Scientist: The target is a YafQ family toxin from a type II toxin-antitoxin system of Levilactobacillus, and the binder is a nanobody of 114 residues.

Target sequence: MTKIKIRQTRTFKRELKTLGKQHYPVSLIADCIQAIVTKDNAKKARIHDHALQGQWQGFREFHPARLQKHHGHYDGWIVIYQIDQSILTLTLVTTGSHDVLRIKKKSSF

Starting design: DVQLQESGGGLVQAGGSLRLSCAASGSLSDRLTVGWWRQAPGKEREFVARIFLTEYTDLADSVKGRFTISIDSAENTLALQMNRLKPEDTAVYYCFAAVSDEYWGQGTQVTVSS

This is the structural model for those sequences.
Amino acid sequence: MTKIKIRQTRTFKRELKTLGKQHYPVSLIADCIQAIVTKDNAKKARIHDHALQGQWQGFREFHPARLQKHHGHYDGWIVIYQIDQSILTLTLVTTGSHDVLRIKKKSSF
Amino acid sequence: DVQLQESGGGLVQAGGSLRLSCAASGSLSDRLTVGWWRQAPGKEREFVARIFLTEYTDLADSVKGRFTISIDSAENTLALQMNRLKPEDTAVYYCFAAVSDEYWGQGTQVTVSS
């Protein structure tokens, strides 16, 4: 039986609070993480859960708003996360627009 | 693993209030999501309210403004305060907690008479 622990970086906590104040549907992240940890392939495909490349190699991203029937103007909203199988931990790393990939550096985490 | 036990259900007249409680054997603050679902006769189980990462509350549109969800960390309980109840709120209410596995209580009946 695989038990996986969910953690979040301090940066993620701050960013998520900001998005929540901007009325982003932040609770959708819960459903996305559930799909990822239970290996629900249909939902994982729907949120475009995939591995990142380049400077973000070793990290993954998904689009929470794609769980809604009408994902609207939140479609550019992403979550970047990492799974470390050696400690069975999923870490929520950073979130925001795709500019996160360009502006932030992997080493900051 | 978490064991969940609901209490506080019962019969109440429309316009009344009830407070549901869910006692947990493990820390609710360690769970990704804790919350309440309900199931009326002949219907599928439906979302009512949840707390994500101990801070972010989400409520179904049908209960916004009437229901409040909270965690009492000292008592390790999850509560659902239900105000201005309507006959449409009649259902079995289930507590749940999730990380990788989902844990559900046995349910508590809420009946709202007109």

How does the starting design sit on the toxin?

Colleague: All structures and binding outcomes here are computed, not measured. Numbering runs sequentially along each chain, without an antibody scheme. In CDR1, the binder's L32 rests against target I6 and I33. In CDR2, R50 forms a salt bridge with target D31 and a hydrogen bond to the backbone of target S27, a residue that binder D58 also bonds to. Binder F52 lies against target I29 and A30, and Y56 against target L16 and V26. In CDR3, S100 touches target V37 and makes a backbone hydrogen bond to target Q34. This design is our first reference, meaning the best so far.

Scientist: Does F52I/S100R weaken the interaction with the target?

Colleague: Yes, it is predicted to weaken it greatly. The nanobody cannot be placed reliably, so there are no new contacts to compare with the old. The design removes an aromatic ring from CDR2 and adds a long, positive side chain to CDR3, and either could be responsible.

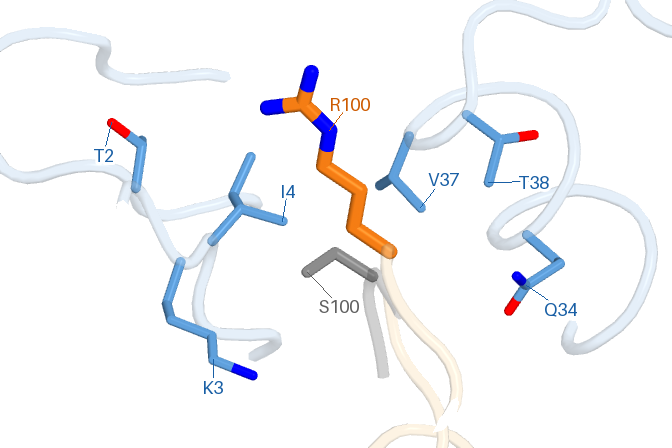
Binder mutation S100R, with the old side chain gray, the new one orange, and target T2, K3, I4, Q34, V37 and T38 blue. The close-ups each come from a single predicted structure, whose polar contacts are dashed; the text counts only contacts that most of the models share.

Scientist: Would one anticipate Y56N to bind less well than the reference?

Colleague: No, better binding is predicted, and Y56N joins the reference. The tyrosine lay against target L16 and V26, whereas the smaller, polar asparagine only grazes L16. Binder F52 shifts from target I29 to V26 and S27, and binder L32 gains target Q34. Removing the bulky ring may let its neighbors settle better against the helices.

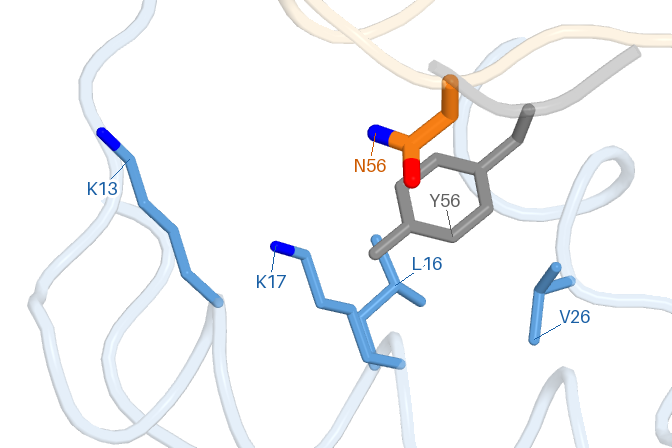
Binder mutation Y56N with target K13, L16, K17 and V26.

Scientist: Is V99L/S100Q, in CDR3, a gain or a loss for binding?

Colleague: A predicted gain, and both mutations are carried forward. L99 keeps the valine's backbone hydrogen bond to target Q34 and reaches target I6. Q100 gives up the serine's backbone bond to Q34, but lies against target I4 and V37 and hydrogen-bonds to the backbone of each. Binder D1 also gains a salt bridge with target K3. Longer reach plausibly helps, though neither mutation can take the credit alone.

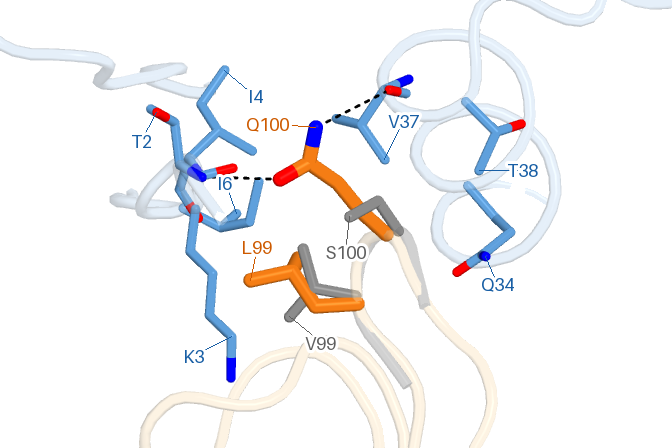
Binder mutations V99L/S100Q with target T2, K3, I4, I6, Q34, V37 and T38.

Scientist: Verdict on N56I?

Colleague: Strongly detrimental in the prediction. The asparagine only brushed target L16, yet with isoleucine at this CDR2 position no dependable binding arrangement emerges. Contacts therefore cannot explain the loss, and N56 stays.

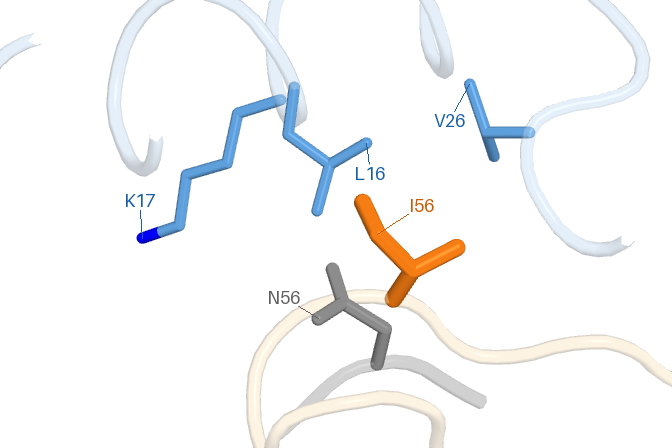
Binder mutation N56I with target L16, K17 and V26.

Scientist: Does D58N/L99V weaken the interaction?

Colleague: Yes, the modelled interaction is weaker. In CDR2, N58 loses the aspartate's charge but keeps its hydrogen bond and contact with target S27. In CDR3, the shorter valine touches target I4 instead of I6 and retains the backbone bond to Q34. Binder D1 loses its salt bridge, and Q100 its bond to the backbone of target I4. The visible changes center on CDR3, but the lost charge could matter too.

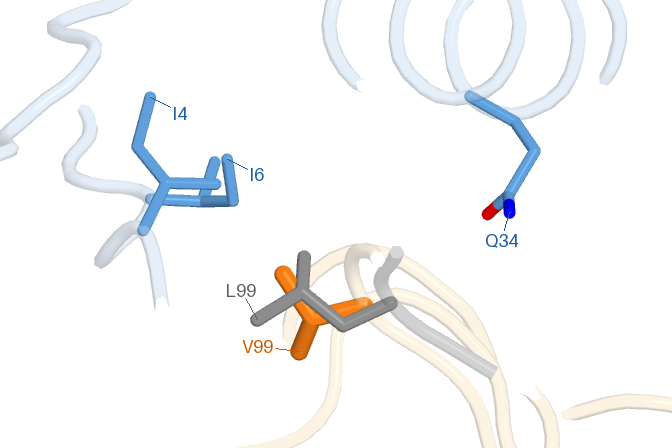
Binder mutation L99V with target I4, I6 and Q34.

Scientist: Would one expect F52V to bind less well than the reference?

Colleague: Yes, weaker binding is expected. The CDR2 phenylalanine covers target V26, S27 and A30, while valine reaches only S27 and A30. The salt bridge from binder D1 to target K3 also disappears. A broad ring seems to span this helical surface better than a short, branched side chain.

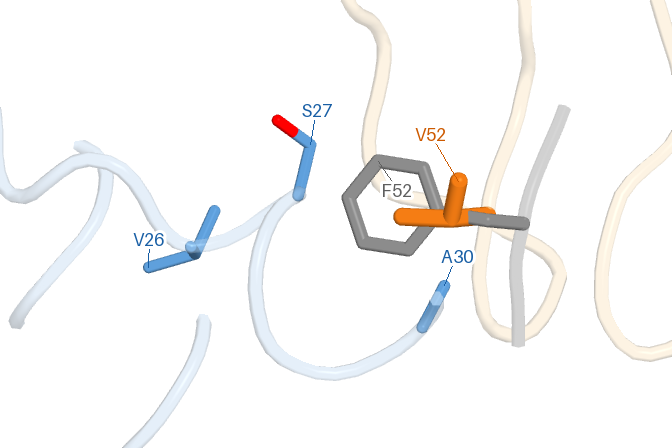
Binder mutation F52V with target V26, S27 and A30.

Scientist: In your view, is Q100R a gain or a loss?

Colleague: A large predicted loss. Glutamine fits against target I4 and V37 and bonds to their backbones, whereas arginine merely skims target T2, Q34, V37 and T38. A neutral amide probably suits this partly hydrophobic spot better than a longer, charged group. Arginine here may also have contributed to the F52I/S100R result.

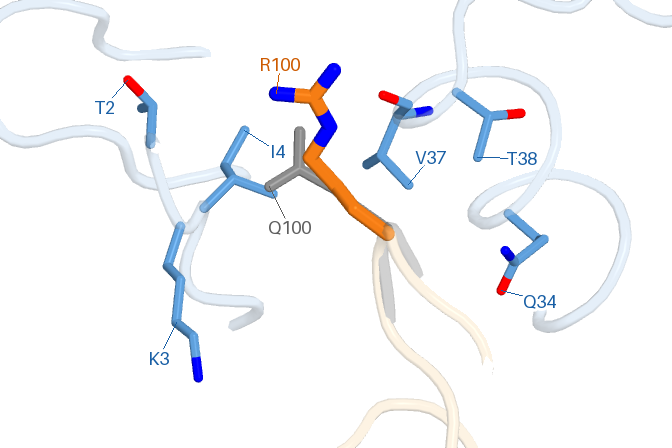
Binder mutation Q100R with target T2, K3, I4, Q34, V37 and T38.

Scientist: Verdict on R31E, in CDR1?

Colleague: Beneficial, as computed. The arginine sat near target K3, positive beside positive, and glutamate turns that likely repulsion into a salt bridge. Binder L53 gains contact with target Q8, L99 with target K3, and E102 hydrogen-bonds to target Q34. In exchange, binder D1 loses its bridge to K3, L99 its backbone bond to Q34, and Q100 its bond to the backbone of target V37. The reference now carries R31E/Y56N/V99L/S100Q.

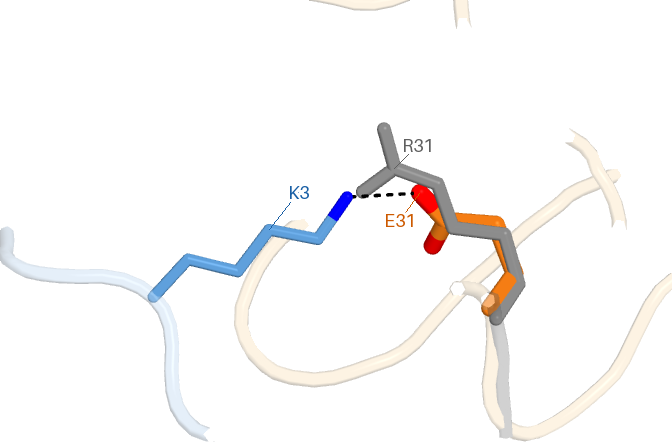
Binder mutation R31E with target K3.

Scientist: Does D30E, next door, weaken the interaction?

Colleague: No, the predicted interaction is essentially unaffected. Aspartate and glutamate both make only glancing contact with target K3, so the same charge on a longer side chain appears to add nothing. The reference keeps D30.

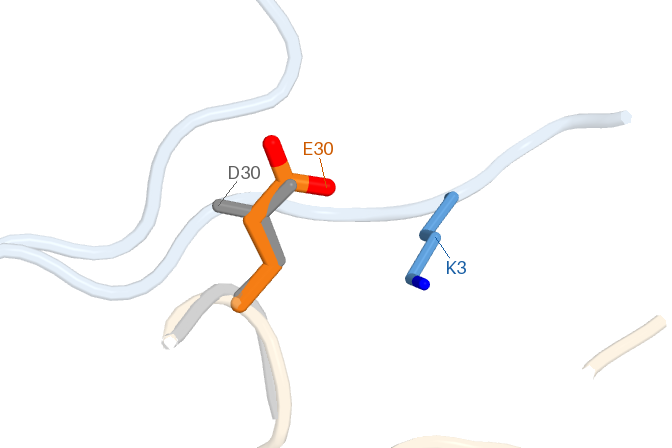
Binder mutation D30E with target K3.

Scientist: Would one anticipate L32E/T33S to bind less well than the reference?

Colleague: Yes, much weaker binding is predicted. In CDR1, L32 nestles against target A30, I33 and Q34, and glutamate keeps only A30. Binder T33 grazed A30, while serine has no lasting contact. CDR2 gains some contacts, including binder E55 with target K17, while L53 trades its packing against target Q8 for I29. A charge on a largely hydrophobic patch is the likely cost, although the two mutations are not separated.

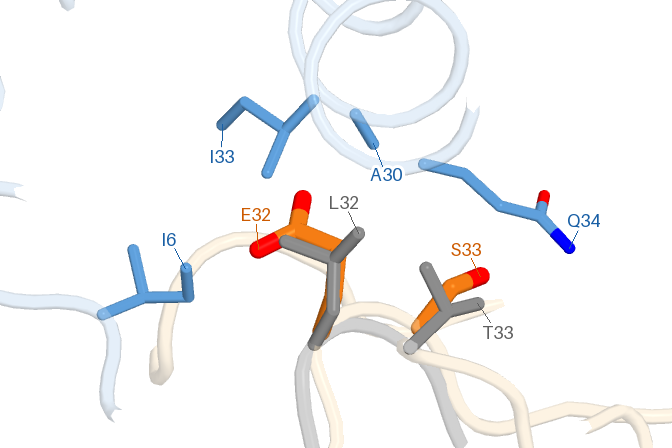
Binder mutations L32E/T33S with target I6, A30, I33 and Q34.

Scientist: Is N56I/E102N a gain or a loss?

Colleague: A large loss, by the prediction. I56 presses against target L16, which asparagine hardly reached, and in CDR3, N102 keeps the glutamate's hydrogen bond to target Q34. Binder L99 regains its backbone bond to Q34, but L53 loses a backbone hydrogen bond to target Q8. The earlier result makes N56I the suspect, though this pair alone cannot settle it.

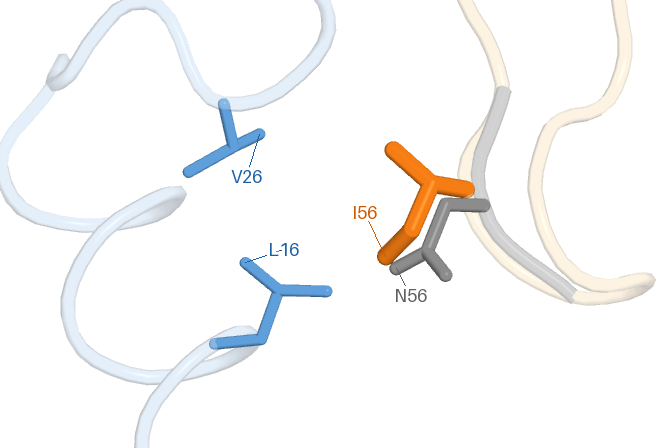
Binder mutation N56I with target L16 and V26.

Scientist: Verdict on D30E/N56I?

Colleague: Predicted to be strongly detrimental. E30 loses the aspartate's faint touch on target K3, and I56 again leans on target L16. The backbone bond from binder L53 to target Q8 goes, as does the bond from E102 to target Q34. Since D30E alone was neutral, isoleucine is the likelier cause.

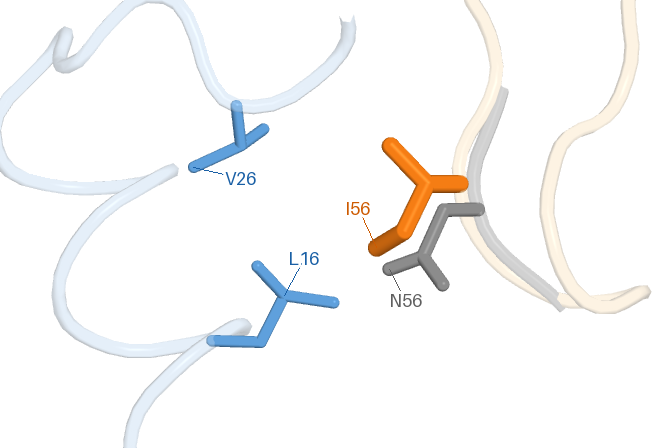
Binder mutation N56I beside target L16 and V26.

Scientist: Does E102N alone weaken the interaction?

Colleague: No, computed binding is about the same, and the reference keeps E102. Both side chains hydrogen-bond to target Q34, so the charge seems dispensable. Binder L99 regains its backbone bond to Q34, and L53 rests against target I29 instead of Q8, with no evident net effect.

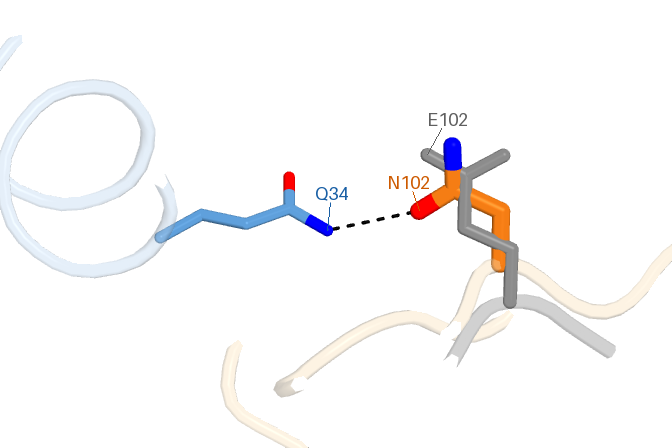
Binder mutation E102N with target Q34.

Scientist: Would one expect N56I alone to bind less well than the current reference?

Colleague: Yes, far weaker binding is expected, so this mutation suffices to account for both paired losses. Isoleucine makes fuller contact with target L16 than asparagine does, but binder F52 slides from target V26 and S27 to I29 and I33. Binder L53 gains target I6 and again loses its backbone bond to Q8. Tyrosine also lay against L16 and fared worse than asparagine, so a larger, more hydrophobic residue here may hold CDR2 in a less favorable position. Isoleucine's branching next to the backbone could add strain.

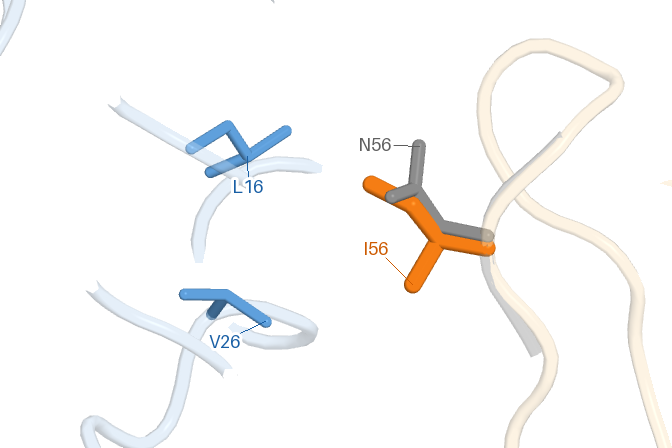
Binder mutation N56I shown with target L16 and V26.

Scientist: Is L99Y a gain or a loss for binding?

Colleague: A large modelled loss. Tyrosine keeps the leucine's contacts with target K3, I4 and I6, adds V37, bonds to the backbone of I4 and restores the backbone bond to Q34. However, binder Q100 no longer rests on target I4, E102 loses its bond to Q34, and L53 shifts its packing from target Q8 to I29. The ring may crowd its neighbors, but the contacts do not readily explain so large a drop.

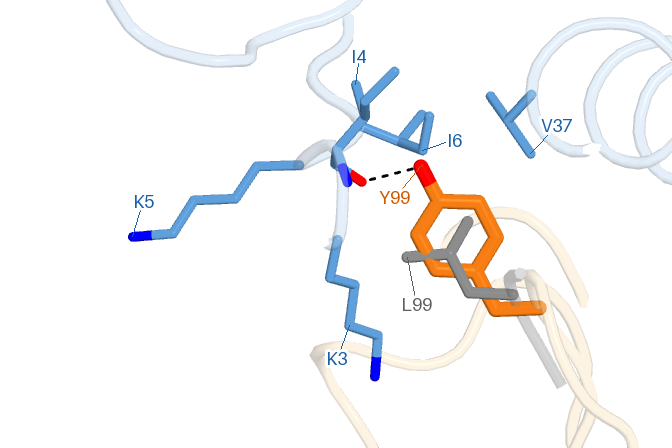
Binder mutation L99Y with target K3, I4, K5, I6 and V37.

Scientist: Verdict on A98H?

Colleague: Detrimental in the prediction. This CDR3 alanine scarcely meets target Q34, whereas histidine lies against it and hydrogen-bonds to it. Binder E102 loses its own bond to Q34, so histidine may simply displace an existing partner while adding bulk.

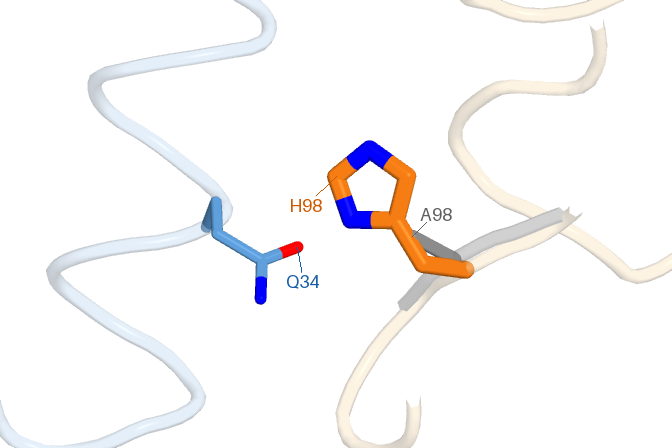
Binder mutation A98H with target Q34.

Scientist: Which design is best overall?

Colleague: The one carrying R31E/Y56N/V99L/S100Q. It is predicted to bind far better than the starting design, and its interface is modelled with confidence.

Final design: DVQLQESGGGLVQAGGSLRLSCAASGSLSDELTVGWWRQAPGKEREFVARIFLTENTDLADSVKGRFTISIDSAENTLALQMNRLKPEDTAVYYCFAALQDEYWGQGTQVTVSS

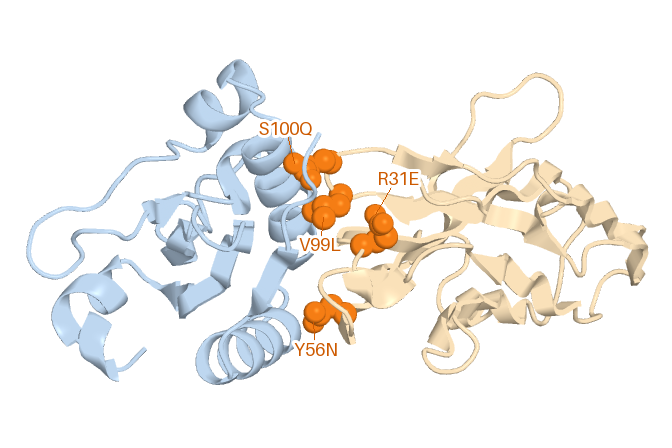
The whole final complex, with the target pale blue, the binder pale orange, and the side chains of R31E/Y56N/V99L/S100Q as orange spheres.

Scientist: What does this target want from a binder?

Colleague: The predictions favor hydrophobic cover on the target's helical surface from V26 to Q34, supplied by leucine at binder position 32 and phenylalanine at 52. Binder L53 adds contact with target Q8, I33 and L92, and a backbone hydrogen bond to Q8. Near the target's N-terminus, they favor leucine at binder position 99, against target K3, I4 and I6, together with glutamine at 100, which touches target V37 and bonds to the backbone of I4.

Polar partners surround these contacts. An acid at binder position 31 pairs with target K3, binder R50 bridges to target D31, and both R50 and D58 bond to target S27. At binder position 102, either glutamate or asparagine serves target Q34. Position 56 does best with a small, polar asparagine that hardly touches the target.

In the binder, the predictions argue against isoleucine at 56, arginine at 31 or 100, valine at 52, bulky rings at 98 or 99, and probably a charge at 32. They also caution against judging a mutation by its own contacts: I56, H98 and Y99 each touch more of the target while other binder residues lose their hold, and each lowers predicted binding.